Researcher: The target is a bacterial protein containing a helix-turn-helix domain, and the binder is a nanobody.

Target sequence: MNMLAHRHLPPTPQDAAIARVSGQALSRFAQARAPLKLRVTDSEQMEPIELPAGAVSLLMEILEAMAAGRGVTIIPENAELSTVQAAEVLNVSRPFLIKLLEDGAIPHRKVGKHRRVRMEDVMSYKAAIDTEREAALDQLAADAQEQDMGYRSK

Starting nanobody: QVKLQQSGGGLVQPGGSLRLSCAASESLSSVNVMGWYRQAPGNQRELVATITVDGRTKYADSVKGRFTISRDNAKNTVYLQMNNLEPGDTAVYYCNLKDYPGYESEDEYWGQGTQVTVSS

Computed backbone of the complex, before any changes:
């Protein structure tokens, strides 16, 4: 099964409520950035199960999305996406995504008539745009601080 | 508003070399693509080469192996080294910038153009 196509339906209101409570309860453990040991109460297994810190972080992202009533799709970094899938990940139109690929802003390759885009490259573009927005906000704050920090105050 | 200022160009004999340069007037978004297009009389403007901030390049087949695109990100400047020039390379060369300030936004800018003439 190609993990790219594996999707879950949106959570029910009950699932969203459970995810909210569970997310709040687990949030401090995710912030610790350490493995988490769990014990399953309805289990033949007596020993704790250990989750690596990265899995705890991913679980928190899943719970937050479910608490917000959103379905979740998990796509490995090494997966190759169609143009439709890549556009969905970036939340842009498919024509704009194709333009990004043709302009060379995001690397791609062709397999027959179809363009394939690595999830890694899609996420790199997304991260760069996210950083651009954050830098623009920081620049506005820095400019305001320079005006108010007494560079020319009396 | 970004302005692109081109320099270089001129008249050269076949087999000669030229270097074109193009500088952007302002800071650019972290995602942008700079490049060169050219237009000969009676023809449509065609891609010559592009380069991304992280150095990924693309070349037209007609210039591969002869032209090299490079950029200096600190100066927001793109260069085109043109070697082994042929009469078919005669054209006005235009610097191009595609700047991506948001998820689904693009700003495009063009330089003023620089004449390159290859004749014996």
């Amino acid at each position: 099964m190609n993990m790219l196509a594996h999707r879950h339906l949106p959570p029910t209101p009950q699932d969203a409520a459970i995810a909210r409570v569970s997310g709040q309860a687990l949030s401090r453990f995710a912030q610790a950035r350490a493995p988490l040991k769990l014990r399953v109460t309805d289990s033949e297994q007596m020993e704790p199960i250990e989750l690596p810190a990265g899995a705890v972080s991913l679980l928190m992202e899943i719970l937050e999305a479910m608490a917000a009533g959103r379905g979740v799709t998990i796509i490995p970094e090494n997966a190759e996406l169609s143009t439709v899938q890549a556009a969905e990940v970036l939340n842009v139109s498919r024509p704009f995504l194709i333009k990004l690929l043709e302009d060379g802003a995001i690397p791609h390759r062709k397999v027959g008539k179809h363009r394939r885009v690595r999830m890694e490259d899609v996420m790199s573009y997304k991260a760069a745009i996210d950083t651009e927005r954050e830098a623009a906000l920081d620049q506005l704050a820095a400019d305001a601080q320079e005006q108010d920090m007494g560079y020319r105050s009396k | 508003q970004v302005k692109l200022q081109q320099s270089g160009g001129g008249l050269v004999q076949p087999g000669g070399s030229l270097r074109l340069s193009c500088a952007a007037s302002e800071s650019l978004s972290s995602v942008n693509v700079m490049g060169w297009y050219r237009q000969a009389p009676g023809n449509q403007r065609e891609l010559v080469a592009t380069i991304t901030v992280d150095g990924r390049t693309k070349y037209a087949d007609s210039v591969k192996g002869r032209f090299t695109i490079s950029r200096d990100n600190a100066k927001n400047t793109v260069y085109l080294q043109m070697n082994n020039l042929e009469p078919g390379d005669t054209a006005v060369y235009y610097c191009n910038l595609k700047d991506y300030p948001g998820y689904e936004s693009e700003d495009e800018y063009w330089g003023q153009g620089t004449q390159v003439t290859v004749s014996s």

Where is the site?

Modeller: It spans helices and loops at target residues 90 to 107, plus a helical stretch from Y125 to R133. Numbering runs sequentially along each chain, not by an antibody scheme. Every structure and outcome here is computed, with nothing measured. Each trial is compared with the reference, the best design so far.

Researcher: What does G102E+S105V in CDR3 do?

Modeller: It is predicted to impair binding severely. Binder G102 originally grazes target Y125 and I129, and binder S105 grazes target F96. The variant has no reliable pose, and neither substitution can be blamed individually.

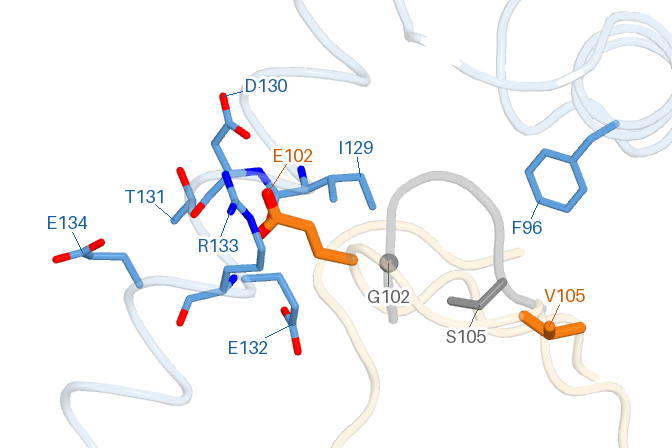
G102E+S105V overlaid on the reference pose near target F96 and I129, with old side chains gray, new ones orange and target residues blue. Each close-up shows one of several predicted models, with close polar atoms joined by dashes; the text follows the consensus of the predictions, so the two can differ.

Researcher: And S29T in CDR1?

Modeller: It underperforms in silico. Both side chains rest against target E132. Binder V31 gains contact with target A128, but binder Y103 loses its backbone hydrogen bond to target Y125, so the extra methyl may shift the fit.

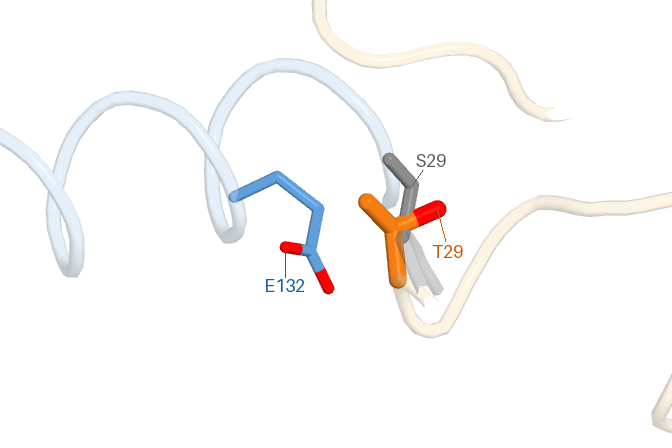
S29T beside target E132.

Researcher: What about R56W in CDR2?

Modeller: It is predicted to be highly deleterious. The arginine hydrogen-bonds to the backbone of target G104 and A105 and lies against P107. Tryptophan yields no dependable pose, perhaps because its rigid ring cannot reproduce those bonds.

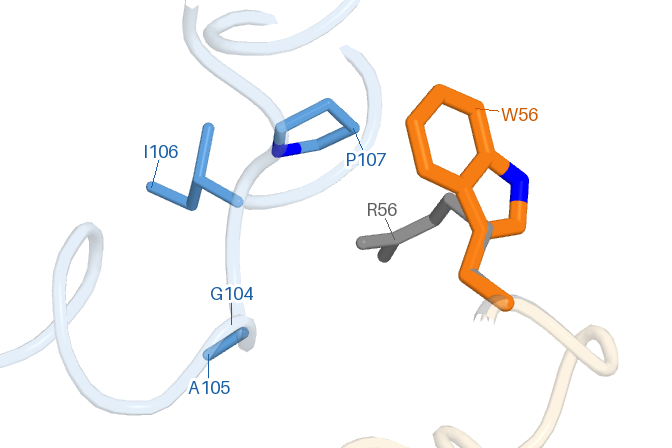
R56W overlaid on the reference pose beside target G104 to P107.

Researcher: How does S29N+Y100L, spanning CDR1 and CDR3, fare?

Modeller: The pair is predicted to destabilize the complex greatly, leaving no trustworthy pose. In the reference, binder S29 touches target E132, while binder Y100 packs against target F96, L100 and A105 and hydrogen-bonds to D103. Leucine lacks both ring and hydroxyl, though S29N may also contribute.

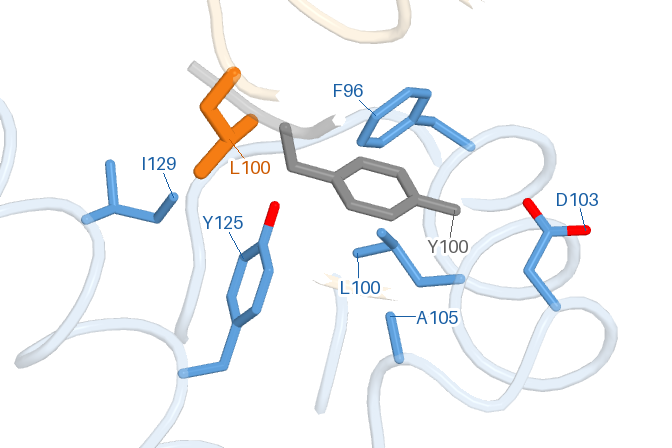
Y100L overlaid on the reference pose near target F96, L100, D103 and A105.

Researcher: What happens with Y103Q in CDR3?

Modeller: It is predicted to be neutral. The tyrosine packs against target I129 and D130 and hydrogen-bonds to D130 and, through its backbone, Y125. Glutamine instead bonds to the backbone of target L90 and N91, which may compensate, although binder Y100 loses contact with target F96.

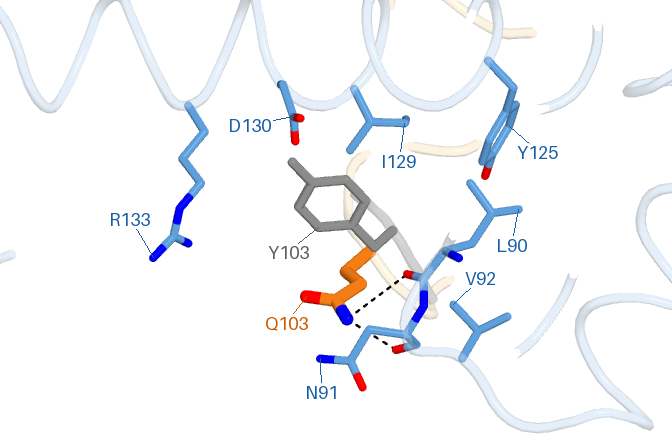
Y103Q with target L90, N91, Y125, I129 and D130.

Researcher: And S30K in CDR1?

Modeller: It is predicted to be harmless but brings no gain. Serine's side chain hydrogen-bonds to target E132 and the backbone of A128. Lysine trades those bonds for packing against T131 and E132, keeping the binder's backbone bond to E132. The serine hydroxyl seems dispensable.

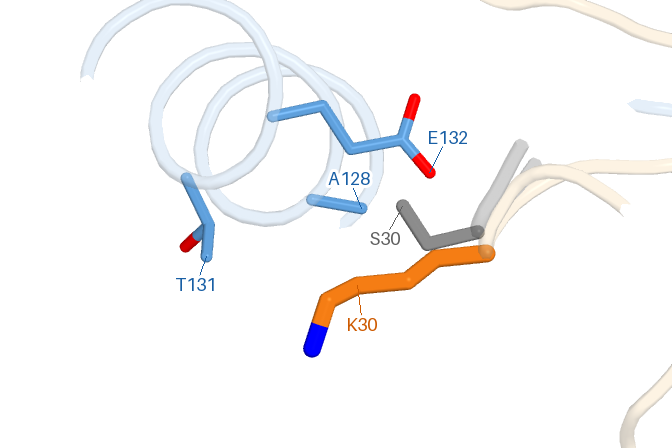
S30K with target A128, T131 and E132.

Researcher: What does Y100V in CDR3 do?

Modeller: On its own it is predicted to be very harmful, and no convincing pose emerges. Valine is probably too short to cover target L100 and A105 as tyrosine does, and its side chain cannot hydrogen-bond to target D103.

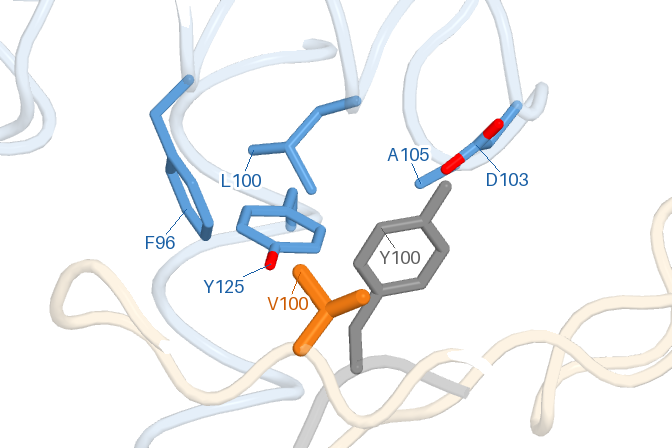
Y100V with target F96, L100, D103 and A105.

Researcher: How about G102V+E106S, both in CDR3?

Modeller: This pair is predicted to impair binding. Valine, like glycine, only brushes target Y125 and I129. Binder E106 forms a salt bridge with target K99, despite lying near the like-charged D103, whereas serine merely skims F96 and K99. Losing the bridge is a plausible cause, but is not isolated.

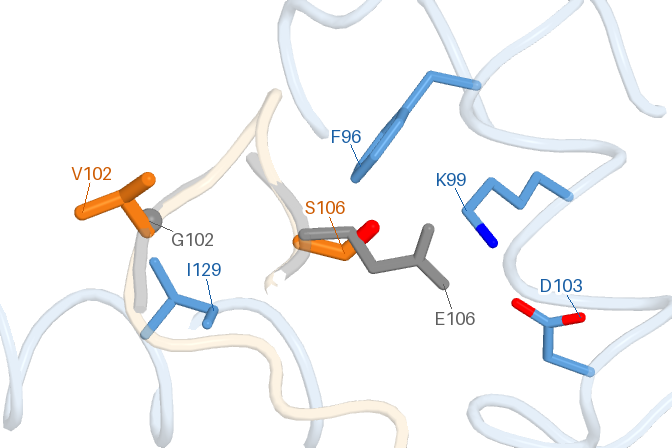
G102V+E106S with target F96, K99, D103 and I129.

Researcher: And R56I in CDR2?

Modeller: It is predicted to be deleterious. Isoleucine still meets target P107 but cannot bond to the G104 and A105 backbone. Binder V31 picks up target A128, while binder Y103 loses its bond to target Y125. Packing alone apparently cannot replace arginine.

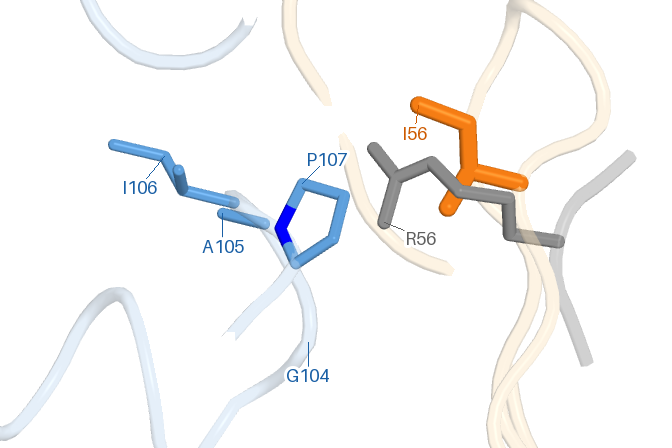
R56I beside target G104 to P107.

Researcher: What comes of P101L+Y103H in CDR3?

Modeller: It performs about like the reference in silico. Proline hardly reaches target E132, whereas leucine packs against it and makes a backbone hydrogen bond to R133. Histidine keeps none of tyrosine's contacts steadily. Binder V31 gains target A128 and E132, and binder Y100 loses target F96, so gains and losses may cancel.

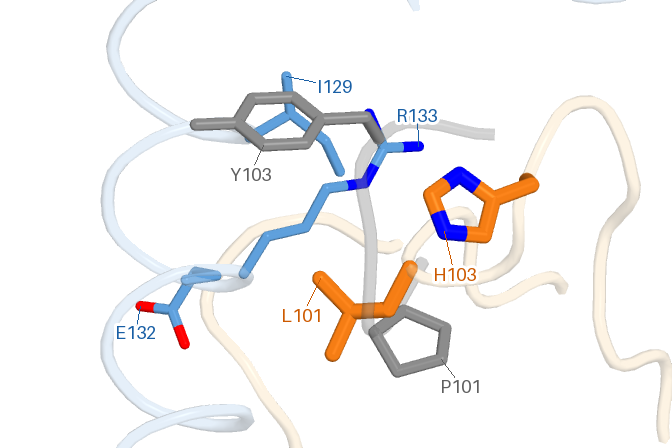
P101L+Y103H near target I129, E132 and R133, with the old binder overlaid on the new pose.

Researcher: And T52I+P101G, in CDR2 and CDR3?

Modeller: The predicted effect is strongly destabilizing, with no reliable pose. Binder T52 and P101 only graze target G104 and E132 respectively, so lost contacts explain little. Glycine might loosen the loop, or isoleucine might fit poorly.

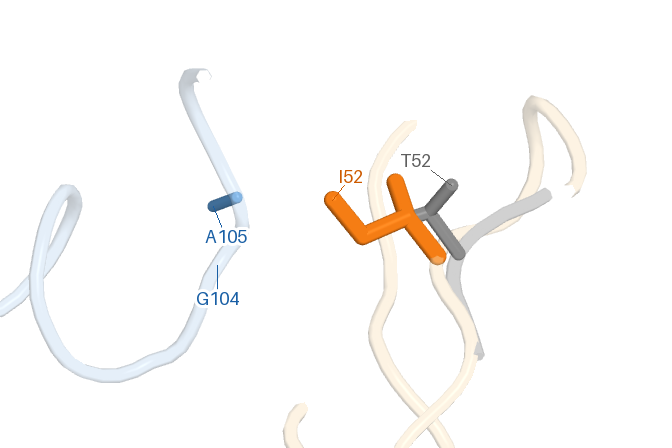
T52I overlaid on the reference pose near target G104 and A105.

Researcher: What does T52R in CDR2 do alone?

Modeller: It underperforms badly in silico. Threonine sits at the edge of target G104, and with arginine no credible pose is found. There may be little room for a larger side chain here.

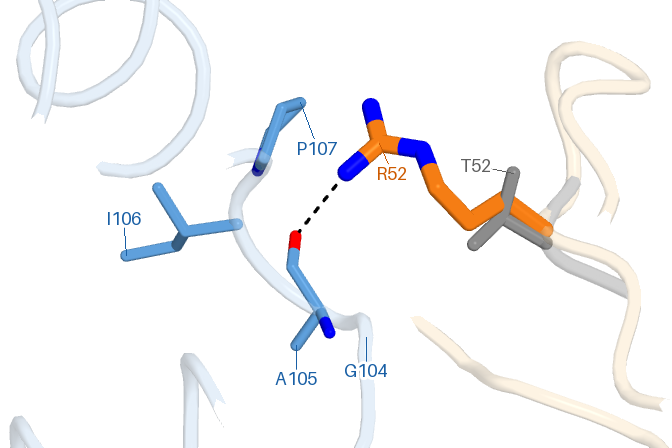
T52R beside target G104 to P107.

Researcher: How does R56S in CDR2 compare?

Modeller: It is predicted to be harmful. Serine holds no steady target contact, presumably being too short to reach the loop that arginine grips. Binder Y103 gains packing against target K126, apparently too little to compensate.

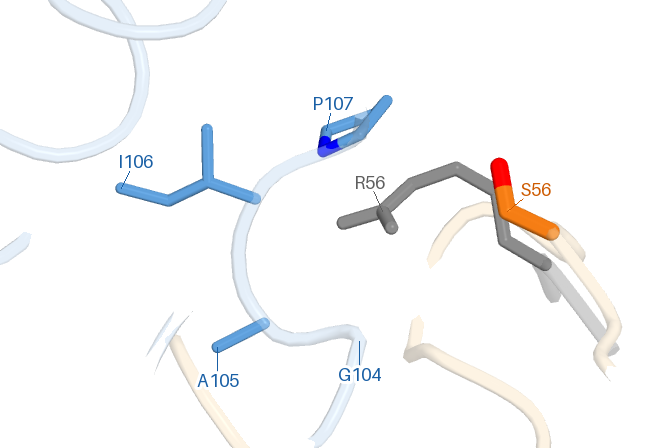
R56S beside target G104 to P107.

Researcher: What about S30I in CDR1?

Modeller: It is predicted to improve binding and becomes the reference. Isoleucine gives up serine's side-chain hydrogen bonds, keeps the backbone bond to target E132, and packs against A128, T131 and E132. Its branched, nonpolar shape may suit this helix face better than lysine, which misses A128. Binder G102 also gains a backbone bond to target Y125, and binder Y103 contacts target K126.

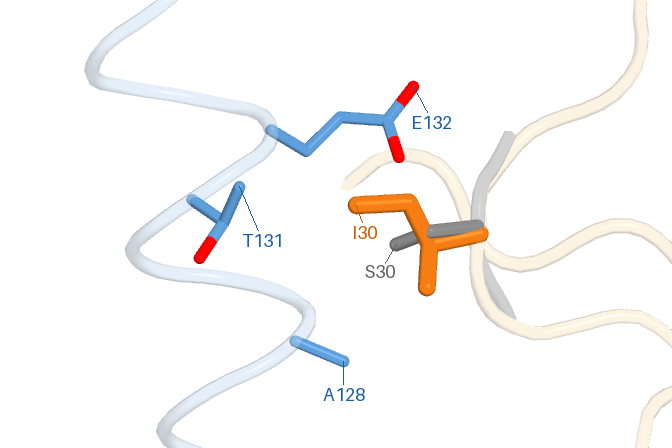
S30I with target A128, T131 and E132.

Researcher: And R56T+E104G, in CDR2 and CDR3?

Modeller: Together they are predicted to impair binding sharply, and no dependable pose remains. The pair removes arginine's hold on the target loop, along with binder E104, which packs against target V92 and F96 and hydrogen-bonds to the side chain and backbone of S93. Their separate costs are unknown.

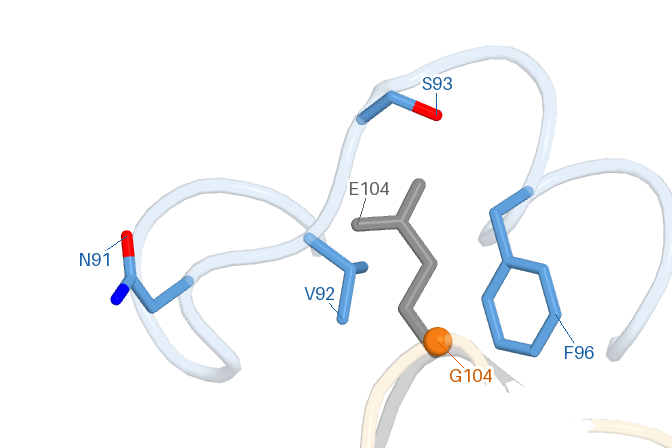
E104G with target N91, V92, S93 and F96.

Researcher: What does Y103I+S105M in CDR3 do?

Modeller: It outperforms in silico and is carried forward with S30I. Tyrosine's bonds to target Y125 and D130 and its packing against K126, I129 and R133 give way to light contacts with L90, N91, V92, I129 and R133. Methionine, like serine, only brushes target F96, and binder G102 loses its bond to target Y125. The contacts do not explain the gain, and neither substitution can take sole credit.

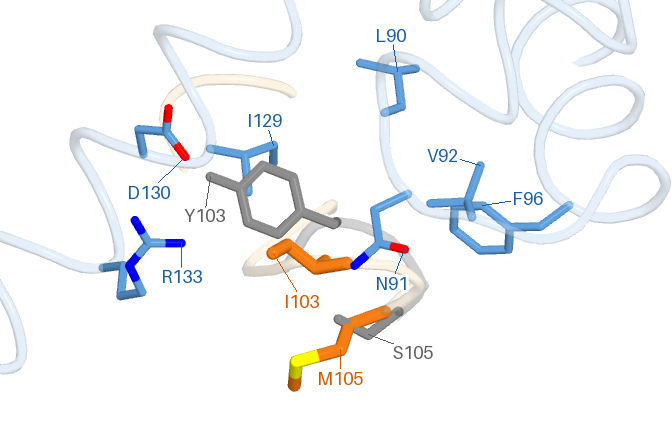
Y103I+S105M with target L90, N91, V92, F96, I129 and R133.

Researcher: And I103V in CDR3?

Modeller: It is predicted to be neutral, so isoleucine stays. Valine packs against target I129 in place of isoleucine's scattered light contacts, suggesting that either aliphatic side chain serves.

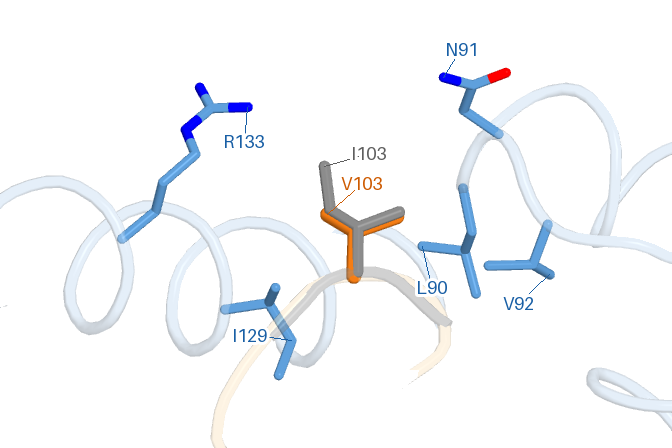
I103V with target L90, N91, V92, I129 and R133.

Researcher: Which design is best overall?

Modeller: S30I+Y103I+S105M, which far outperforms the start in silico, with moderate confidence in its predicted interface.

Final sequence: QVKLQQSGGGLVQPGGSLRLSCAASESLSIVNVMGWYRQAPGNQRELVATITVDGRTKYADSVKGRFTISRDNAKNTVYLQMNNLEPGDTAVYYCNLKDYPGIEMEDEYWGQGTQVTVSS

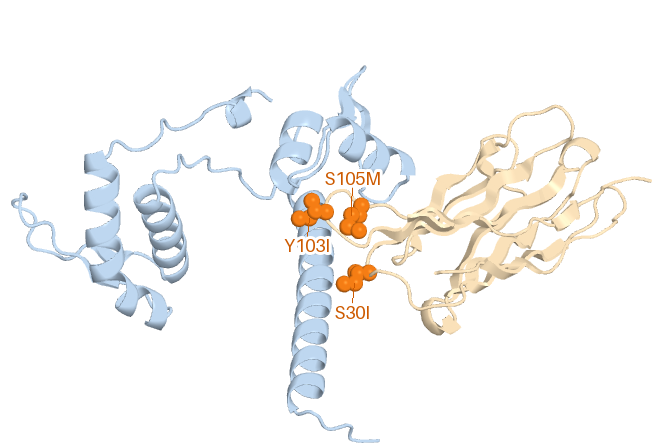
The final complex, with the target pale blue, the binder pale orange and the changed side chains as orange spheres.

Researcher: What does this target want from a binder?

Modeller: The predictions favor arginine at binder position 56, bonding to the target's G104 and A105 backbone, and tyrosine at 100, covering target L100 and A105 while bonding to D103. At 30 they favor isoleucine against target A128, T131 and E132. Binder glutamates 104 and 106, engaging target S93 and K99, look worth keeping, although each is only changed within a pair. Binder position 103 is tolerant, with isoleucine or valine favored alongside methionine at 105. The predictions argue against replacing binder R56, shrinking Y100, or introducing arginine at 52 or threonine at 29.